# Mutating a minibinder against a DUF4974 domain-containing protein

The target is a DUF4974 domain-containing protein from Paludibacter.

Target sequence: MNYRKWTLTFFFITTFTVAQSQNIGKTKLEWNYNGTLDNVLKAIGDDYNIHFVYDSLQLQNINVTYYAFEENTLSRLFDEWKNQWNLFSYVEKDRTVLITNKPLTHNERKERITELTKK

Starting minibinder sequence: DDDDDDDEEREELYKELKKISKKQKKLAKENGLNIKELGFIVSGDIVYSFAVLIPEDNPDEENIIDMRLKLENPEEDAERKFKEFLKKYKQ

Modelled complex:
Amino acid sequence: MNYRKWTLTFFFITTFTVAQSQNIGKTKLEWNYNGTLDNVLKAIGDDYNIHFVYDSLQLQNINVTYYAFEENTLSRLFDEWKNQWNLFSYVEKDRTVLITNKPLTHNERKERITELTKK
Amino acid sequence: DDDDDDDEEREELYKELKKISKKQKKLAKENGLNIKELGFIVSGDIVYSFAVLIPEDNPDEENIIDMRLKLENPEEDAERKFKEFLKKYKQ
């Protein structure tokens, strides 16, 4: 279904890292996505150089298909994830987006990111 | 999976939603609105249609219109609910 996007993933890593650090939510999605939300986040992250941080066990049971027929933004998906699954998306430094199943304070977000990104 | 039944169902749904999206674009334009964002999220048996529309004759971002429609049966619901939505924003 989205076979073409698998071959294009790595072409822009070095060229856009500096230019796109502040507007992650305004990222315009050009591809359709299908799968568990865990797999969809991996695909979006690969396509747009976004480091999603989340507990994969929380997202493995959510199946979603997303179709864009006019340029949709990533923030729209964040809103729909909140509306449908009570998932909270926090845009952080270094093109990182933390996704949680409950609202977190600023300090809690920092601690959660550290916990989930340990080697 | 040698038969890929889920892929065929998704392809058929994609074609249906593509037709719906074209009708939505046409109806919006007939009512003086341009669609800036248009998409669908499918979860289980429920389809959500969402859009961002902006008036053609006053295209400031403060005049944007957010739409979210729940489509339990896209073939029966999409055009009707979109028309109902548009009526709420007309004079």
């Amino acid at each position: 279904m989205n076979y073409r996007k698998w071959t294009l993933t790595f072409f822009f890593i070095t060229t856009f890292t500096v230019a796109q650090s502040q507007n992650i939510g305004k990222t315009k999605l050009e591809w359709n996505y299908n799968g568990t939300l865990d797999n969809v986040l991996k695909a979006i992250g690969d396509d747009y150089n976004i480091h999603f941080v989340y507990d994969s066990l929380q997202l493995q049971n959510i199946n979603v298909t997303y179709y864009a027929f006019e340029e949709n933004t990533l923030s729209r998906l964040f809103d729909e994830w909140k509306n449908q699954w009570n998932l909270f998306s926090y845009v952080e430094k270094d093109r990182t987006v933390l996704i949680t199943n409950k609202p977190l304070t600023h300090n809690e977000r920092k601690e959660r990111i550290t916990e989930l990104t340990k080697k | 999976d040698d038969d890929d039944d889920d892929d065929e169902e998704r392809e058929e749904l994609y074609k249906e939603l593509k037709k719906i999206s074209k009708k939505q674009k046409k109806l919006a334009k007939e009512n003086g609105l341009n669609i800036k964002e248009l998409g669908f999220i499918v979860s289980g048996d429920i389809v959500y249609s969402f859009a961002v529309l902006i008036p053609e004759d006053n295209p400031d971002e403060e005049n944007i219109i957010d739409m979210r429609l729940k489509l339990e049966n896209p073939e029966e619901d999409a055009e009707r609910k979109f028309k109902e939505f548009l009526k709420k924003y007309k004079q």

All structures and binding changes here are computational predictions, not measurements.

## Step 1: R68A

R68A leaves predicted binding about the same, and the starting design remains the running best. The binder's Arg68, on strand 3, forms a salt bridge with target Glu80 but also lies near the positive target Arg76. Alanine gives up both attraction and repulsion, which may roughly cancel.

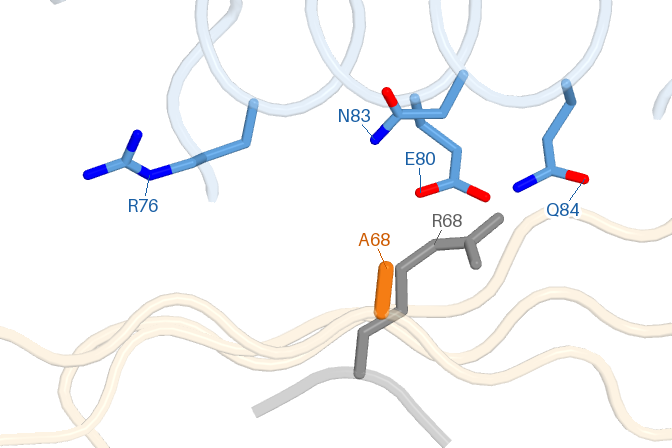
R68A near target Arg76, Glu80 and Gln84, with the old side chain gray, the new one orange and target residues blue. These views use one predicted model apiece and draw its polar contacts as dashes; the text goes by what most predictions agree on, which may be fewer bonds.

## Step 2: S43H

With S43H, the design is neither a better nor a poorer predicted binder, and the mutation is dropped. Ser43, on binder strand 1, only grazes target Asn63, Gln84 and Trp85. Histidine hydrogen-bonds to Gln84 and rests against Trp85, but the added contacts bring no evident benefit.

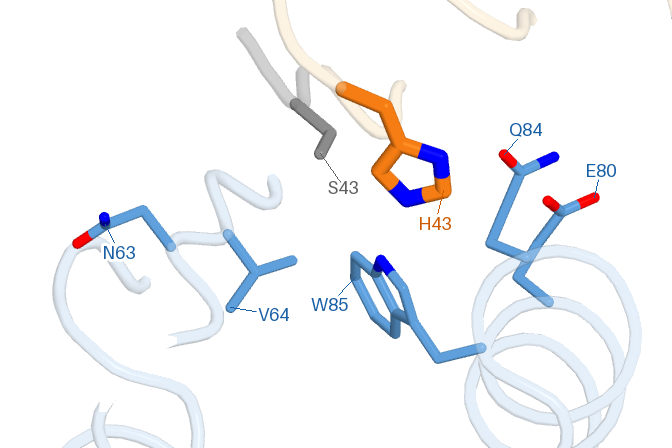
S43H beside target Asn63, Gln84 and Trp85.

## Step 3: E37N

E37N gives a poorer predicted binder. Glu37, on binder strand 1, lies along the target's Glu71–Thr73 loop and hydrogen-bonds to the Thr73 backbone. The variant cannot be placed reliably on the target; the shorter, neutral asparagine may be unable to keep that hold.

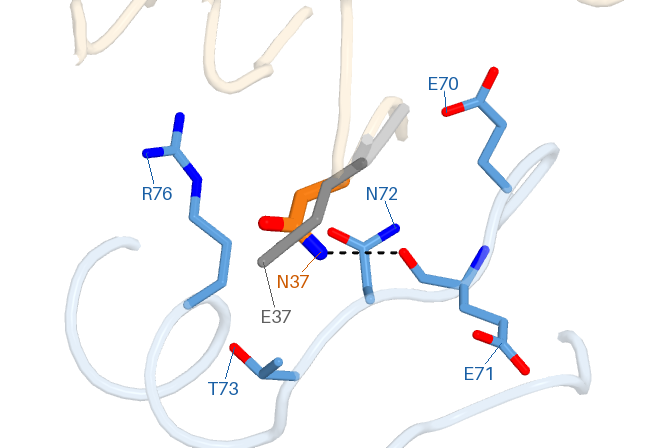
E37N with the target's Glu70–Thr73 stretch and Arg76.

## Step 4: L13E+D66S

L13E+D66S makes a far poorer predicted binder. Leu13, on binder helix 1, only brushes target Tyr67, and Asp66, on binder strand 3, has no consistent partner. The variant's binding mode is uncertain, and these sparse contacts do not explain the loss.

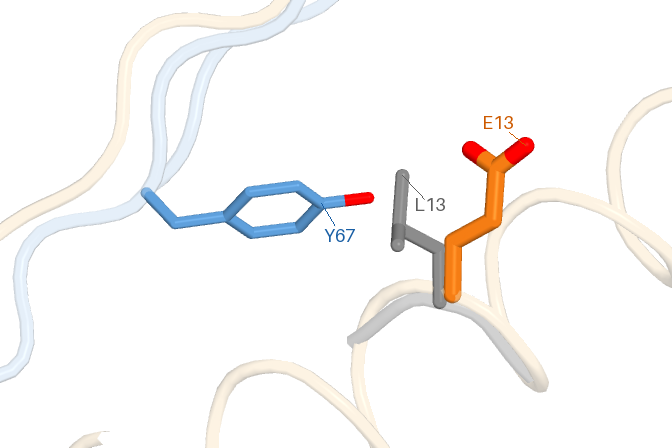
L13E near target Tyr67, overlaid on the earlier design's pose.

## Step 5: K18Q+E37A+V42I

The triple mutant K18Q+E37A+V42I is a much poorer predicted binder. In the running best, Lys18 on helix 1 touches target Phe69, while Val42 on strand 1 pairs with the backbone of target Thr65 and contacts target Tyr67. No dependable complex emerges for the variant. Losing binder Glu37's hold on the loop would fit step 3, but the other mutations may contribute.

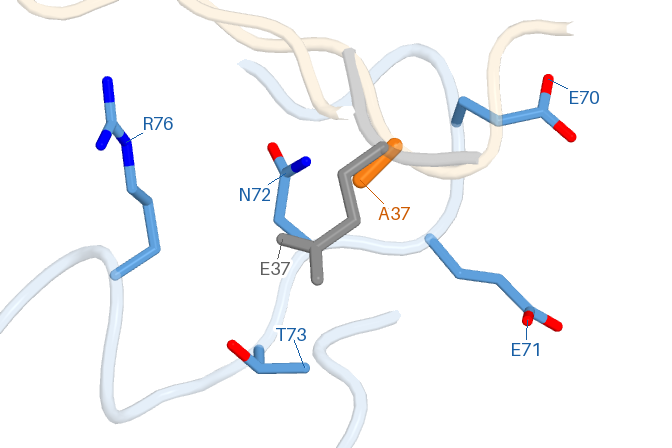
E37A by target Glu71, Asn72 and Thr73, superimposed on the earlier pose.

## Step 6: L13E+L38I

L13E+L38I yields a better predicted binder and becomes the running best. The binder's Glu13 lies against target Tyr67 and hydrogen-bonds to it, which a leucine side chain cannot do. On binder strand 1, Ile38 keeps the backbone bonds to target Phe69 and Glu70, adding contact with Phe69 and a backbone hydrogen bond to target Asn72.

Isoleucine's β-branching generally suits strands, but neither mutation can be credited alone. L13E also appears in step 4, so the accompanying mutation evidently matters.

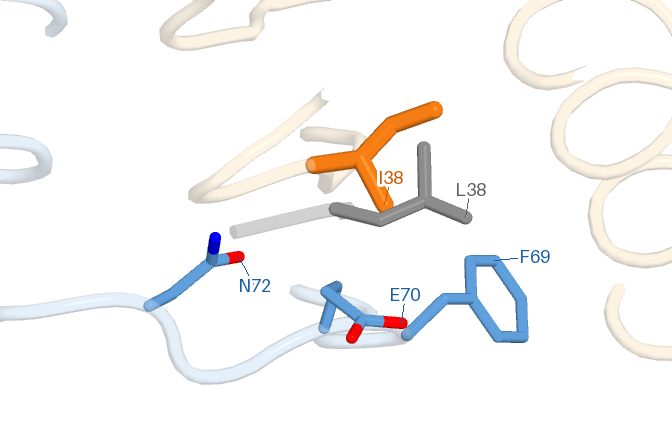
L38I alongside target Phe69, Glu70 and Asn72.

## Step 7: K25D

A far poorer predicted binder results from K25D. Lys25, on binder helix 1, forms a salt bridge with target Glu70. Aspartate would replace that attraction with repulsion, a likely reason the variant finds no convincing fit.

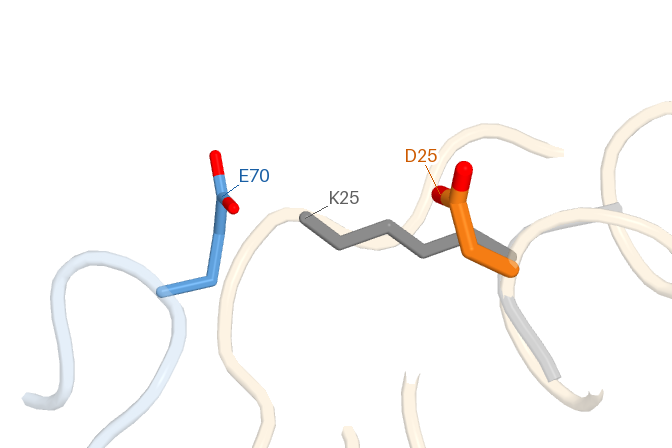
K25D and target Glu70, shown in the earlier design's pose.

## Step 8: R10Y+I41D+S43P

R10Y+I41D+S43P produces a much poorer predicted binder, with no reliable placement. In the running best, Arg10 on helix 1 touches target Asn34. On strand 1, Ile41 contacts target Val64 and Glu80, and Ser43 hydrogen-bonds to the backbone of target Asn63. Aspartate would bring negative charge toward Glu80, and proline could distort the strand, though the effects cannot be separated.

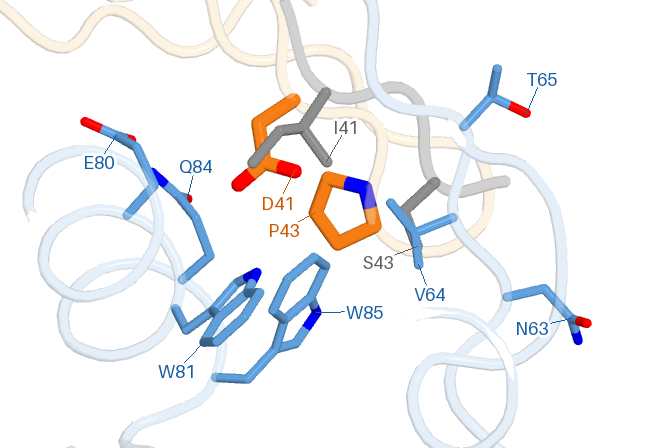
I41D and S43P overlaid on the earlier pose, near target Asn63, Val64, Glu80 and Trp85.

## Step 9: D1S+D7E+E16I

D1S+D7E+E16I is a better predicted binder, and all three mutations are carried forward. Binder position 1, at the chain's start, and positions 7 and 16, on helix 1, make no lasting target contact before or after. Elsewhere, binder Ile64 comes to touch target Arg76, while binder Asp66 loses a salt bridge with that arginine and sits near the like-charged target Glu80. These mixed shifts do not account for the gain.

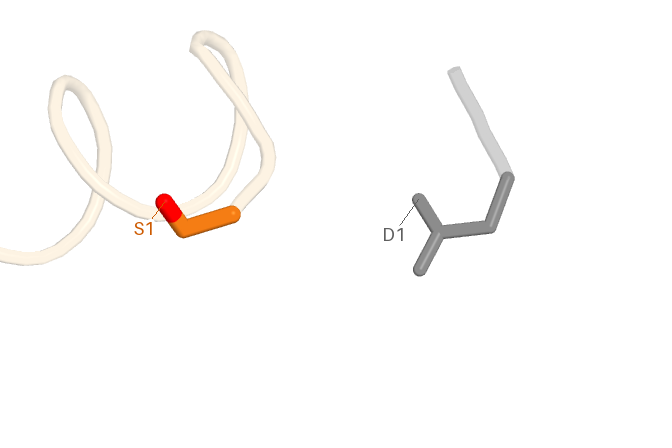
D1S, with the old binder laid onto the new pose and no target residue close enough to draw.

## Step 10: I41Y+F50Y

I41Y+F50Y leaves the design a far poorer predicted binder. The binder's Ile41 now meets target Val64 and Trp85, while its Phe50, on strand 2, nestles among target Tyr66, Asn72, Arg76 and Glu80. Larger, more polar tyrosines may fit badly at either site, but there is no trustworthy model of the variant complex to confirm this.

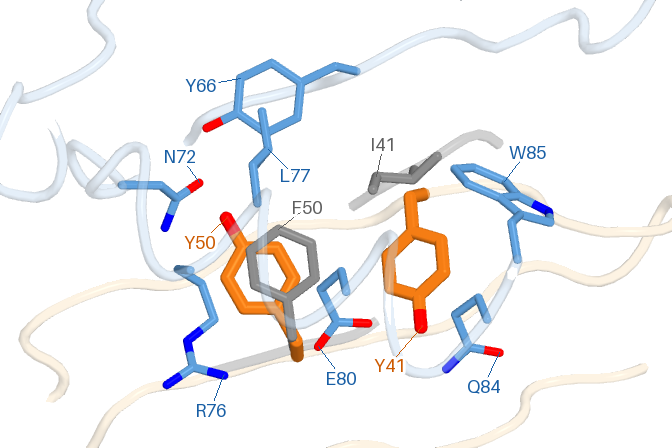
I41Y and F50Y on the earlier pose, among target Tyr66, Arg76, Glu80 and Trp85.

## Step 11: R10T+F50Y

R10T+F50Y is also a much poorer predicted binder, again without a settled binding mode. The binder's Arg10 hydrogen-bonds with target Asn34 and Tyr67, and threonine may be too short to reach Asn34. The recurrence of F50Y casts suspicion on its added hydroxyl without isolating it.

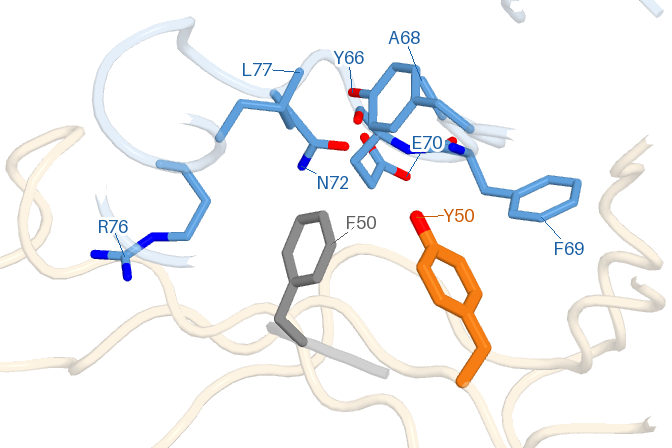
F50Y superimposed on the earlier pose, near target Tyr66, Asn72 and Arg76.

## Step 12: E13A+R68I

With E13A+R68I, the design becomes a far poorer predicted binder whose position on the target is unclear. Alanine cannot keep the hydrogen bond from binder Glu13 to target Tyr67. Binder Arg68 only skims target Gln84 and tolerates alanine in step 1, so E13A seems the likelier cause, although isoleucine may carry its own cost.

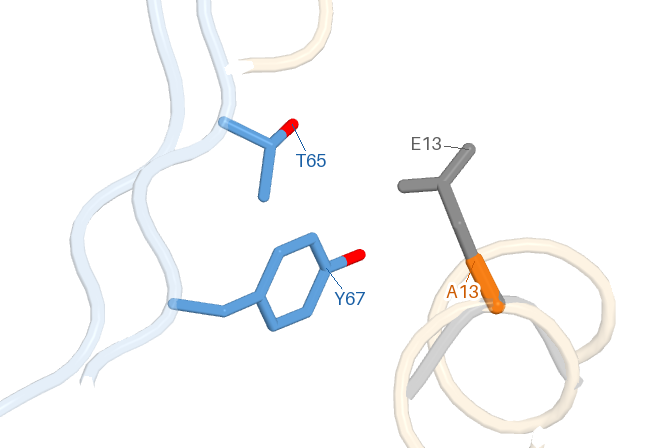
E13A near target Thr65 and Tyr67, placed on the earlier pose.

## Step 13: D66S

D66S alone gives a better predicted binder and joins the running best. The binder's Asp66 sits close to target Glu80, acid beside acid. Serine hydrogen-bonds to that glutamate instead, plausibly turning a repulsion into an attraction. Binder Glu37 also gains contact with target Arg76.

The same mutation is part of the loss in step 4, where Asp66 has no such neighbor, so its value appears to depend on the surrounding design.

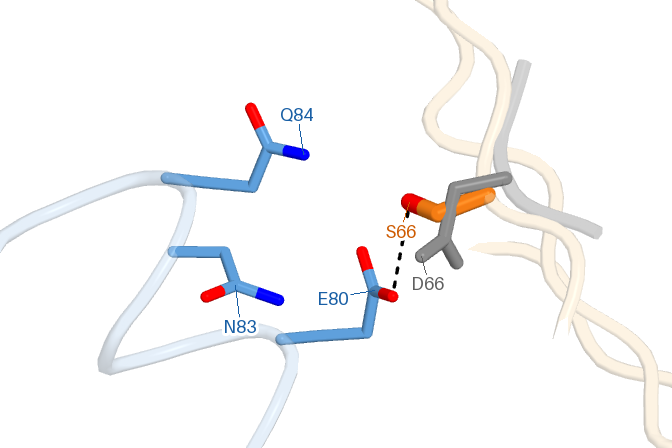
D66S with target Glu80, Asn83 and Gln84.

## Step 14: L17N

L17N makes a much poorer predicted binder. Leu17, on binder helix 1, lies against the aromatic target residues Tyr67 and Phe69. Polar asparagine is probably a poor cover for these rings, and the variant has no well-defined docking.

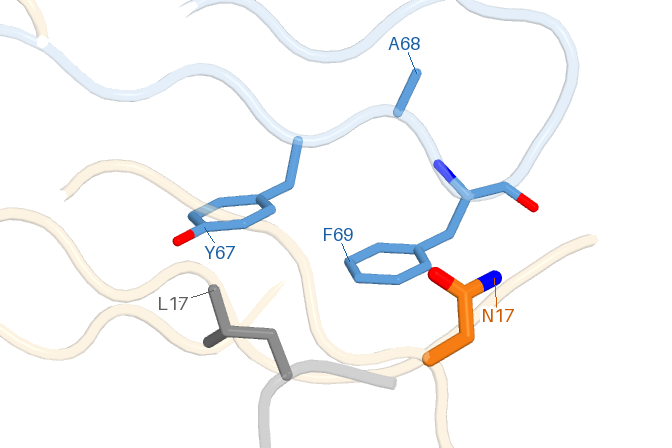
L17N against target Tyr67, Ala68 and Phe69, overlaid on the earlier pose.

## Step 15: R10Q

The R10Q variant is a far poorer predicted binder and cannot be positioned with confidence. Binder Arg10 leans on target Asn34 and shares a backbone hydrogen bond with target Tyr67. Glutamine can also form hydrogen bonds, which suggests that arginine's length or charge matters here.

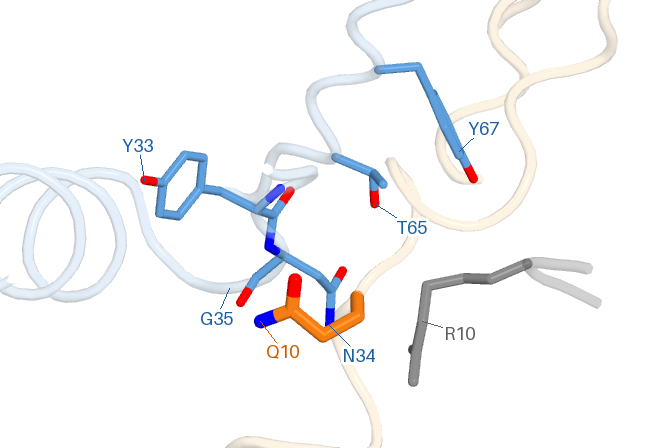
R10Q near target Asn34 and Tyr67, shown in the earlier pose.

## Step 16: I64Q

I64Q results in a much poorer predicted binder. Ile64, on binder strand 3, scarcely reaches target Arg76, and glutamine has no stable target partner. The binder gains some packing elsewhere, but its Ser66 loses the hydrogen bond to target Glu80. An indirect effect on the sheet is possible, though the contacts do not fully explain so large a drop.

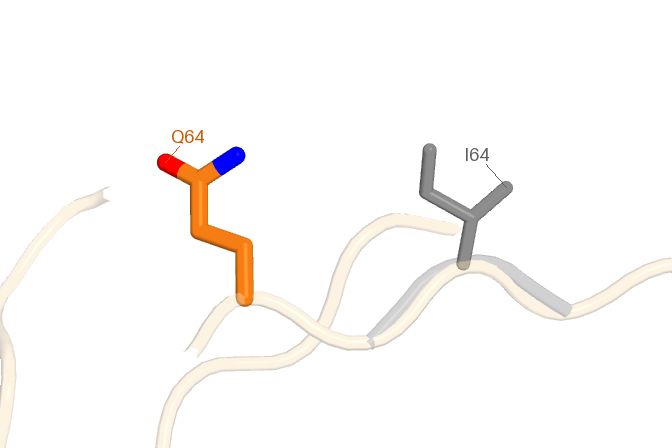
I64Q, with the old binder superimposed on the new pose and no target residue near enough to show.

## Step 17: E37K+F40L+V42L

E37K+F40L+V42L gives a far poorer predicted binder, with no credible bound arrangement. Binder Glu37 now forms a salt bridge with target Arg76, which lysine would repel. The binder's Phe40 and Val42 pair with the target's backbone at Tyr67 and Thr65, and their side chains cover target Phe69 and Tyr67. Leucines could keep the backbone bonds but may fit the rings less well. Any of the three mutations could contribute.

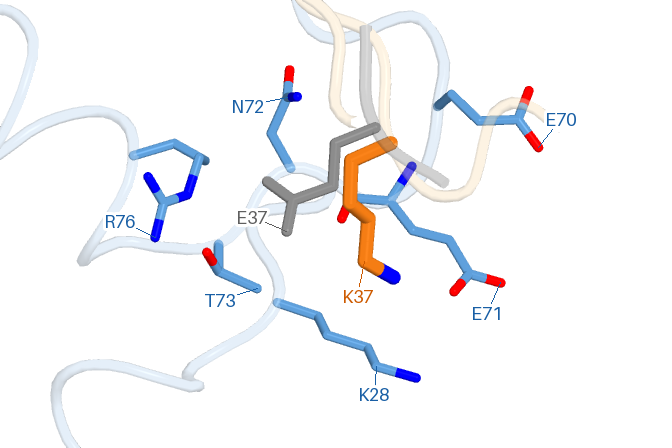
E37K laid onto the earlier pose, near target Glu71, Asn72, Thr73 and Arg76.

## The final design and what the target favors

The best design is that of step 13. It carries D1S+D7E+L13E+E16I+L38I+D66S and is a far better predicted binder than the start, with a confidently modelled interface.

Final sequence: SDDDDDEEEREEEYKILKKISKKQKKLAKENGLNIKEIGFIVSGDIVYSFAVLIPEDNPDEENIISMRLKLENPEEDAERKFKEFLKKYKQ

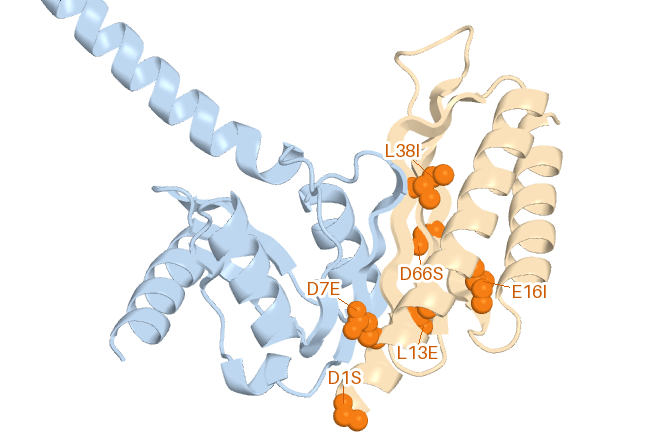
The final complex, with the target pale blue, the binder pale orange and side chains that differ from the start as orange spheres.

The predictions favor a binder strand that pairs with the target's Thr65–Glu70 strand through hydrophobic Ile38, Phe40 and Val42. Beside it, binder helix 1 covers target Tyr67 and Phe69 with Tyr14 and a nonpolar Leu17, while its Glu13 supplies a hydrogen bond. Binder Ile41 and Phe50 provide further hydrophobic packing where the target's strand meets its helix.

Around this core, the predictions favor matched polar partners: the binder's Arg10 at target Asn34, its Lys25 at target Glu70, its Glu37 at target Thr73 and Arg76, and, in the final context, its small, neutral Ser66 at target Glu80.

They disfavor like charges facing each other, polar replacements for binder Leu17 or Ile64, and shorter side chains at binder positions 10 and 37. Tyrosine at binder position 41 or 50 and proline in the pairing strand also look best avoided, although that evidence comes only from combined mutations.